A binder for this acyl dehydratase from Sulfobacillus has to settle against beta strands and adjoining loops where acidic, basic and small hydrophobic side chains lie close together. The chemical problem is to cover that mixed surface without crowding it or burying polar groups that have no partner. All structures and outcomes here are computed, with effects on binding inferred from how well each modelled interface scores, and nothing is measured.

Target sequence: MFDRNFESFNVGDTYISSSRTIRPEDIDIFAEWSGDHYPLHTDETYAKSTRYGERILHGLGTLSISFGLIPLKAPEVIALYGLDHVRFLRPVTIGMAIHVRLVCTNLRHHEQGGIVQVHMTTEDHDGNPLMSAEITMLMRRQS

Starting nanobody sequence: QVQLQESGGGLVQPGGSLRLSCAASGTLVSDNLMGWYRQAPGKERELVASINADDDIGYAESVEGRFTISRDNVKNTLYLQMNSLKPEDTAMYYCRDLDTGSWGQGTQVTVSS

Co-folded model of the target and the binder:
Amino acid sequence: MFDRNFESFNVGDTYISSSRTIRPEDIDIFAEWSGDHYPLHTDETYAKSTRYGERILHGLGTLSISFGLIPLKAPEVIALYGLDHVRFLRPVTIGMAIHVRLVCTNLRHHEQGGIVQVHMTTEDHDGNPLMSAEITMLMRRQS
Amino acid sequence: QVQLQESGGGLVQPGGSLRLSCAASGTLVSDNLMGWYRQAPGKERELVASINADDDIGYAESVEGRFTISRDNVKNTLYLQMNSLKPEDTAMYYCRDLDTGSWGQGTQVTVSS
């Protein structure tokens, strides 16, 4: 999706990523890296006692993995300009295969490039929404 | 529970106009990314127009300059004003709350002479 210049985008453009299966190591790596050791993610005994019944991936871990499924290309991407309306809709569990669906919703000029806004939905294998967000990317204009 | 109800579709001659409405409940059109999609026979649903909470508006190239998305935050209603209609605009039109993933039932627009 973000692998081309601003002028190549149209509102309504879609992208569907490859799938990634969530492993226990994904949760453990995110907890260590981020410092978020909340027991819902890291303690099987505690998580089993909750309504979730098992360890779940951090919401921000799902966001991070989801963004990693989107193609980015230097020098076309100038910056991640913003994230808005991030919603964590369903728990993400070990063994789930997830992918992202993007749709381009708005394009506008910016002093330093072109603003591309997309709506991201992270989905399970069956297409059930797990999270959603509005992504704003500052993209290179064709010179 | 989010509910979206479209209305205002119908049969219209080429060059005519229609105004679609989408009454929302269980969500606020002022707060969420809202969109109009359409589906022509044998095609996939496509985003036609979108409006977010900051009033950033995007249109598909095929409708830009002819269609206008708007909302009434008091009535909690999303609108699509469709002008200069063409036979190619014939489709089922759907209101969507993109943040919740909710769809309306759709309203048919048919443009024929």

Numbering is sequential along each chain and follows no antibody scheme. Substitutions are always in the binder, and each design is compared with the parent sequence, the best so far.

In the starting model, binder Leu33 (CDR1) and Leu98 (CDR3) lie against target His119, while framework Leu47 covers target Gly12, Val103 and Thr105. The binder's Asn32, Ser50, Asn52 and Asp99 hydrogen-bond to the target's Arg87, Thr105, Glu134 and Ser132, respectively, and its Asp56 pairs with target Arg108.

The first design combines p.Asn32Gln, p.Ala53Pro, p.Ile57Pro and p.Asp99Ile, and scores below the parent sequence. In CDR1, Gln32 only grazes target Arg87, where asparagine makes a hydrogen bond. In CDR3, Ile99 rests on target Arg87 and Leu89 but gives up the backbone hydrogen bond to Ser132. In CDR2, Pro53 moves closer to target His85 and Pro57 stays peripheral. The new packing may not repay the lost bonds, though no single substitution can be blamed.

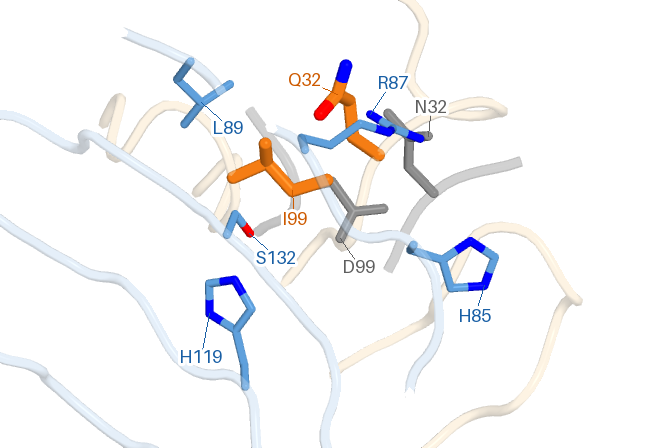
Binder p.Asp99Ile and p.Asn32Gln near target His85, Arg87, Leu89, His119 and Ser132, with old side chains gray, new ones orange and target residues blue. These views use one predicted model apiece and draw its polar contacts as dashes; the discussion ignores those that don't recur across predictions.

On its own, p.Leu98Phe in CDR3 is predicted to be helpful. Phenylalanine keeps leucine's packing and backbone hydrogen bond with target His119 and also reaches Val103 and Thr105. The broad ring probably covers this patch of strand more fully, enough to outweigh the loss of binder Asn32's bond to target Arg87. Phe98 is carried forward.

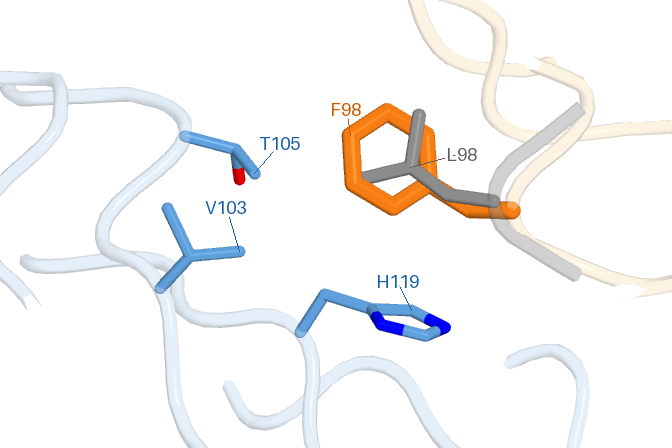
Binder p.Leu98Phe with target Val103, Thr105 and His119.

The CDR2 substitution p.Ser50Pro is predicted to be harmful. Serine hydrogen-bonds to the backbone of target Thr105, whereas proline, with no donor, merely sits against that residue. Binder Leu33 and Leu47 also lose some packing, and Asp56 loses its salt bridge to target Arg108, suggesting that the disturbance spreads. Ser50 stays.

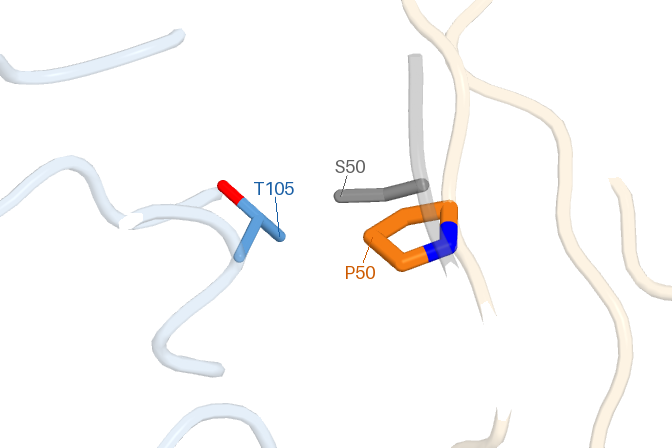
Binder p.Ser50Pro beside target Thr105.

Together, p.Leu33Val, p.Ser50Val and p.Asn52Phe score far below the parent sequence. No reliable binding mode emerges, so the new contacts are unknown. The design shortens the side chain that covers target His119 and Glu134 and removes the polar groups that bond to Thr105 and Glu134. Any of these changes could contribute.

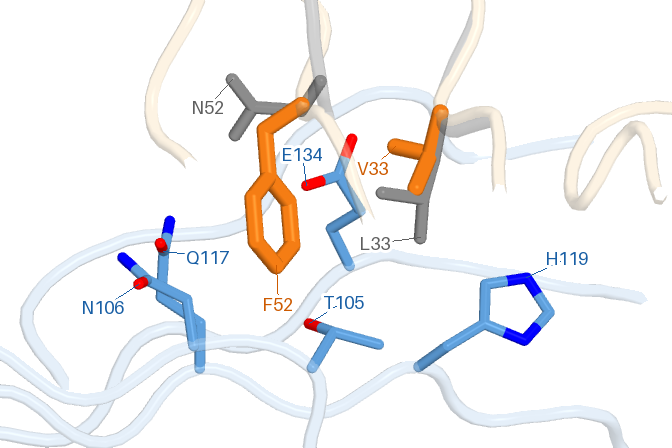
Binder p.Asn52Phe and p.Leu33Val, laid onto the parent's pose, near target Thr105, Gln117, His119 and Glu134.

A single CDR2 substitution, p.Ile57Thr, is predicted to be harmless, scoring about level with the parent sequence. Isoleucine and threonine both just brush target Asn106, so there is probably little hydrophobic contact to lose. It is not adopted here.

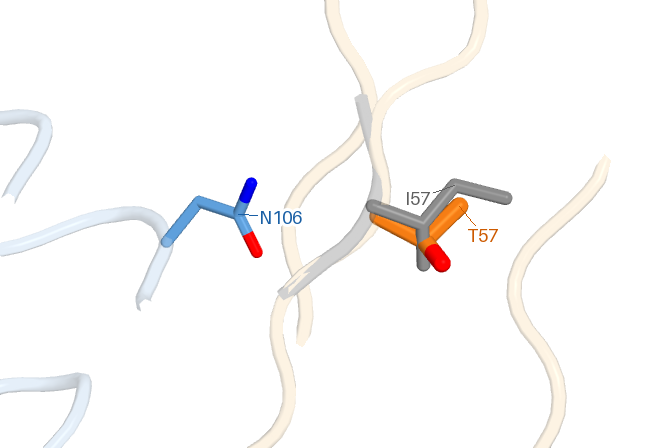
Binder p.Ile57Thr beside target Asn106.

With p.Asp31Leu, p.Asn52Ala and p.Gly58Tyr, the design falls far below the parent sequence. The model cannot place it with confidence. In the parent, binder Asp31 makes a backbone hydrogen bond with target His85, and Asn52 bonds to target Glu134, which an alanine side chain cannot do. Binder Gly58 skims target Val11, Thr105 and Asn106, where a tyrosine may not fit.

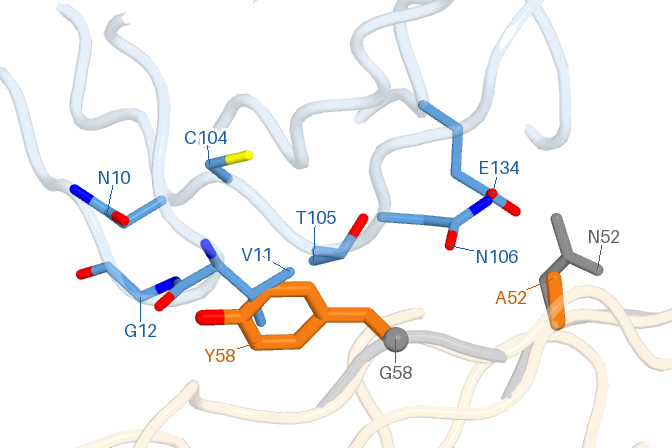
Binder p.Gly58Tyr and p.Asn52Ala, laid onto the parent's pose, near target Val11, Thr105, Asn106 and Glu134.

The set p.Asp31Asn, p.Ile57Val, p.Gly58Leu and p.Tyr59Phe is predicted to be very harmful. Again the placement is uncertain. Three substitutions are chemically mild, and binder positions 57 and 59 have only glancing contacts in the parent. Suspicion falls on the bulk added at Gly58, although Asp31 is also replaced in both this design and the preceding one.

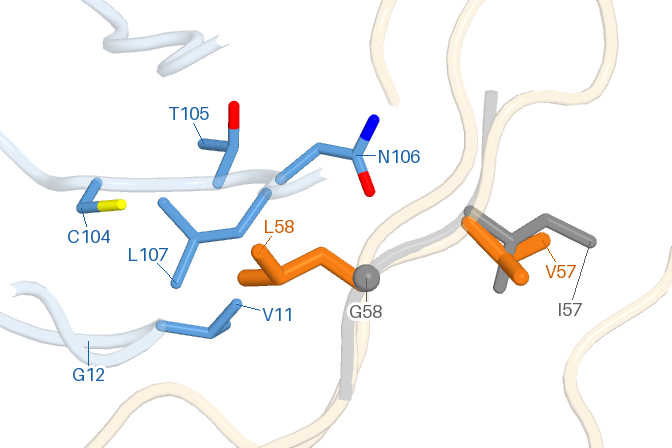
Binder p.Gly58Leu and p.Ile57Val, laid onto the parent's pose, near target Val11, Gly12, Thr105 and Asn106.

Taken alone, p.Asn52Arg in CDR2 scores below the parent sequence. Arginine replaces one hydrogen bond to target Glu134 with salt bridges to Asp84 and Glu134 and packing against Gln117, while binder Asp99 gains contact with target His85. These apparent gains do not explain the outcome. Confining and desolvating a long charged side chain may cost more than they return. Asn52 stays.

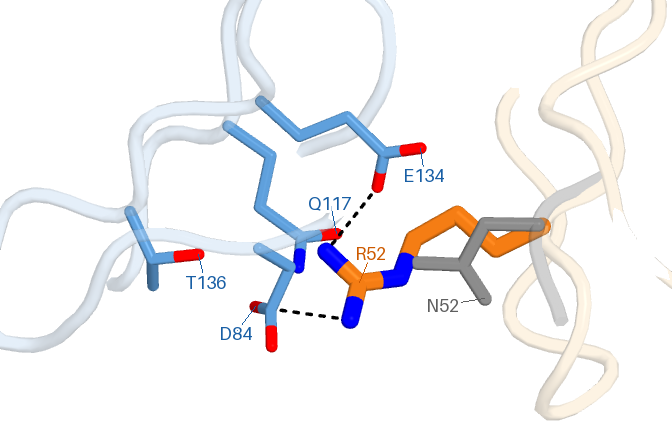
Binder p.Asn52Arg with target Asp84, Gln117 and Glu134.

The combination of p.Leu33Met, p.Ile57Lys and p.Tyr59Arg is predicted to be neutral. Met33 adds target Thr105 to leucine's contacts, Lys57 makes a backbone hydrogen bond with target Asn106, and Arg59, like tyrosine, hardly meets target Val11. Elsewhere, hydrogen bonds around target His85 and Arg87 change partners and binder Asp56 loses its salt bridge. Gains and losses seem to cancel, and the parent sequence stands.

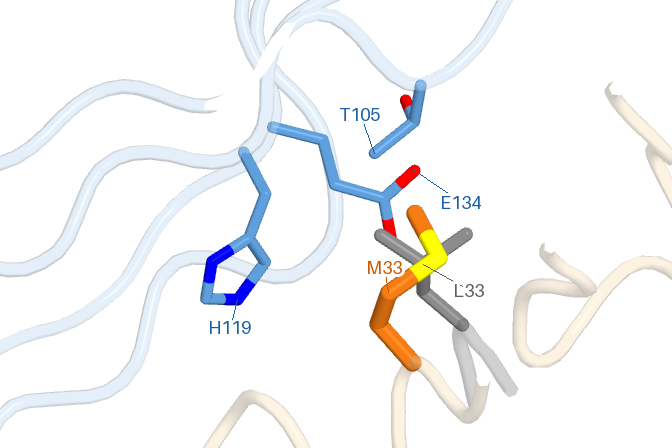
Binder p.Leu33Met with target Thr105, His119 and Glu134.

A design carrying p.Asp31Tyr, p.Ser50Gly, p.Ile57Asp and p.Phe98Tyr scores far below the parent sequence. It yields no trustworthy complex to inspect. Glycine removes the hydroxyl facing the backbone of target Thr105, Tyr98 brings a hydroxyl toward the patch around target Val103, and positions 31 and 57 gain bulk and charge, respectively. Their effects cannot be separated.

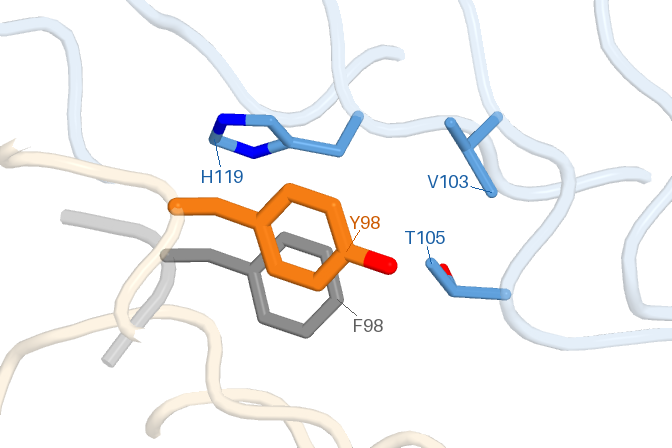
Binder p.Phe98Tyr with target Val103, Thr105 and His119.

Introducing p.Leu33Pro, p.Asn52Ser, p.Asp54Lys and p.Ile57Thr is predicted to be helpful. In CDR2, Asp54 sits near the like charge of target Asp84, and lysine turns that encounter into a salt bridge with packing. Pro33 keeps leucine's contacts with target His119 and Glu134 and adds His85. The smaller Ser52 largely withdraws from target Glu134, which now takes a backbone hydrogen bond from binder Ala53, and Thr57 remains marginal.

Binder Ala53 and Ser50 also settle against target His85 and Thr105, while Leu47 leaves target Thr105 and the Asp56 salt bridge disappears. Charge reversal is a plausible source of the improvement, but it is not isolated. All four substitutions enter the parent sequence.

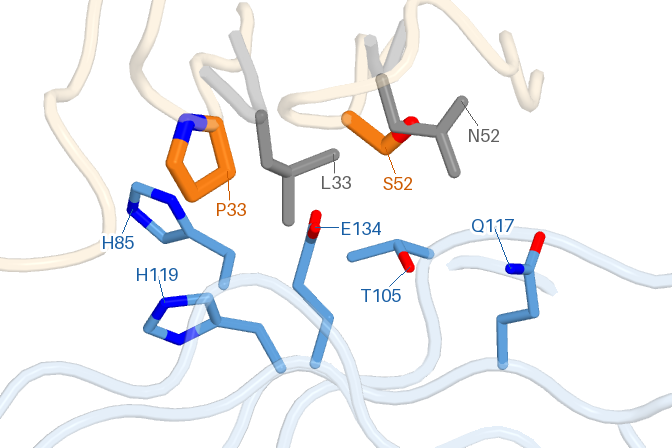
Binder p.Leu33Pro and p.Asn52Ser with target His85, Thr105, Gln117, His119 and Glu134.

The trio p.Leu28Asp, p.Asn32Thr and p.Thr100Leu scores above the parent sequence. The contacts offer little explanation. In CDR1, position 28 has no lasting target contact either way, and position 32 loses a faint one with target His85. In CDR3, Leu100 brushes target Leu89 as well as the Pro129 that threonine reaches, perhaps a small hydrophobic gain. All three are kept.

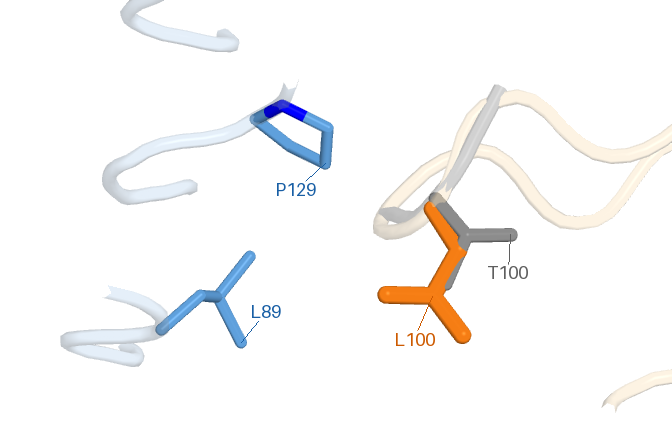
Binder p.Thr100Leu near target Leu89 and Pro129.

Combining p.Ser50Gly, p.Phe98Tyr, p.Asp99Glu and p.Leu100His is predicted to be strongly harmful. Gly50 loses both the hydrogen bond and the packing with target Thr105. Asp99 in the current parent bonds to target His85, His119 and Ser132; the longer glutamate keeps only the His85 bond and shifts toward Arg87 and Leu89. His100 no longer reaches target Leu89.

Tyr98 still covers target Thr105 and His119, adding Val103 and a backbone bond to His119, and binder Asp31 gains a salt bridge to target Arg87. The lost polar anchors at 50 and 99 are therefore the likelier causes.

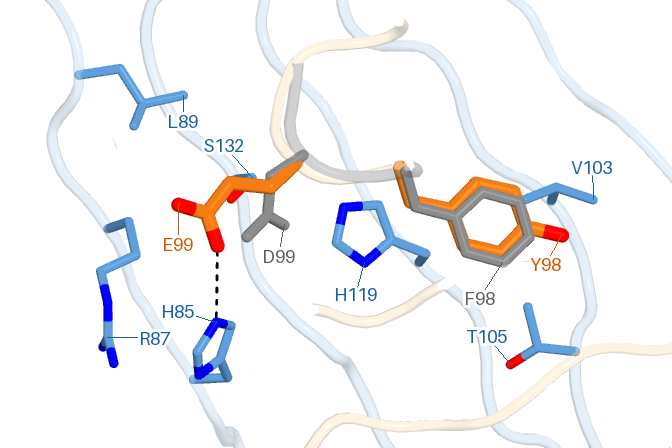
Binder p.Asp99Glu and p.Phe98Tyr with target His85, Arg87, Leu89, Val103, Thr105, His119 and Ser132.

By itself, p.Tyr59Phe in CDR2 is predicted to be harmless. Either ring only skims target Val11, so the hydroxyl appears dispensable. A new hydrogen bond from binder Asp56 to target Gln117 brings no evident benefit, and Tyr59 stays.

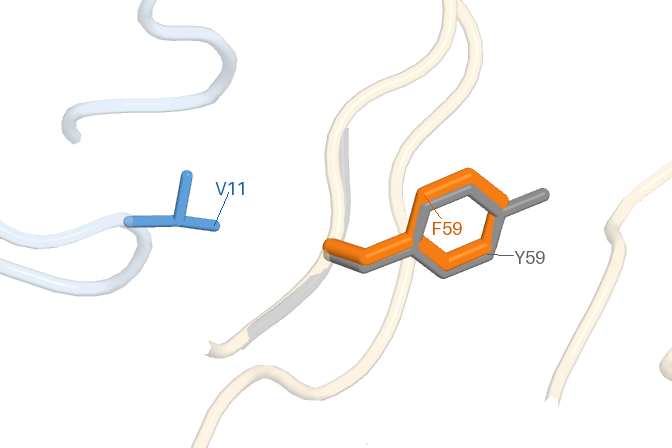
Binder p.Tyr59Phe beside target Val11.

Restoring three starting residues through p.Ser52Asn, p.Lys54Asp and p.Leu100Thr gives a design that scores below the parent sequence. Asp54 forfeits the salt bridge and sits near two target acids, Asp84 and Glu134, while Thr100 loses touch with target Leu89. Asn52 packs against target Glu134 without its earlier hydrogen bond, and binder Asp56 bonds to target Gln117. The result fits a preference for positive charge at 54, again without isolating it.

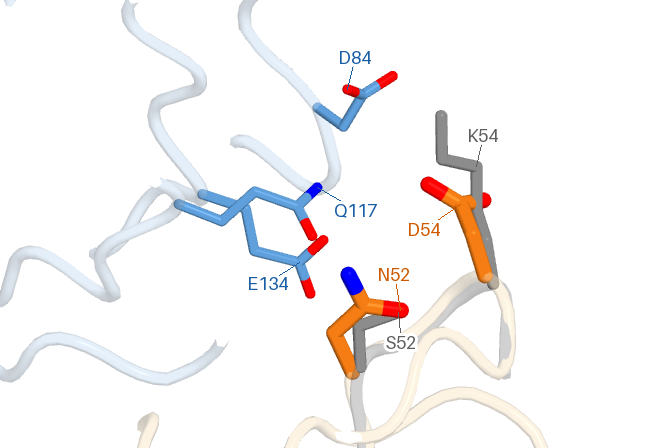
Binder p.Lys54Asp and p.Ser52Asn with target Asp84, Gln117 and Glu134.

The substitutions p.Ala53Ile, p.Gly58Met, p.Tyr59Ser and p.Phe98Met together score far below the parent sequence. No dependable arrangement is found. Isoleucine may crowd the spot where Ala53 meets target His85 and Glu134, Met98 removes the ring lying on target Thr105 and His119, and Ser59 replaces a marginal contact. Gly58 is once more enlarged, though never on its own.

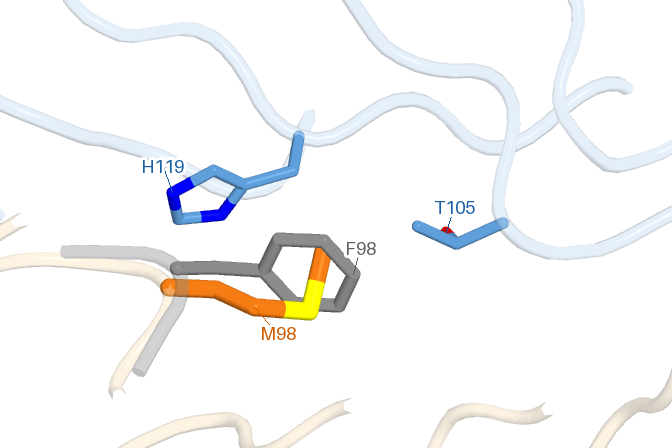
Binder p.Phe98Met with target Thr105 and His119.

The best design overall carries p.Leu28Asp, p.Asn32Thr, p.Leu33Pro, p.Asn52Ser, p.Asp54Lys, p.Ile57Thr, p.Leu98Phe and p.Thr100Leu. It scores far above the starting nanobody, and its interface is predicted with confidence.

Final sequence: QVQLQESGGGLVQPGGSLRLSCAASGTDVSDTPMGWYRQAPGKERELVASISAKDDTGYAESVEGRFTISRDNVKNTLYLQMNSLKPEDTAMYYCRDFDLGSWGQGTQVTVSS

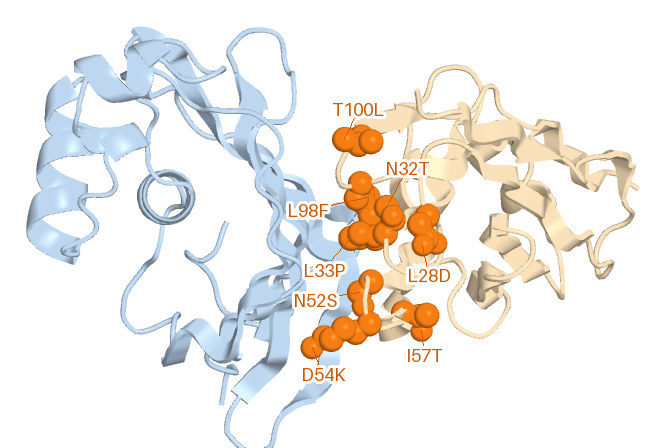
The whole final complex, with the target pale blue, the binder pale orange and side chains that differ from the start as orange spheres.

For this target, the predictions favor an aromatic ring at binder position 98 over target Thr105 and His119, with phenylalanine the only gain shown by a single substitution. They favor short polar anchors: Ser50 at the backbone of target Thr105, and Asp99 among target His85, His119 and Ser132. With support only from combined substitutions, they favor Lys54 opposite target Asp84, a small residue at 52, and compact Pro33 and Ala53 around target His85 and Glu134. Framework Leu47 rests on target Gly12 and is never varied, while binder positions 57 and 59 appear tolerant.

The predictions disfavor proline at binder position 50 and arginine at 52, despite the salt bridges that arginine forms. Less certainly, they argue against an acid at 54, replacing Asp31 or Asp99, and adding a large side chain at Gly58.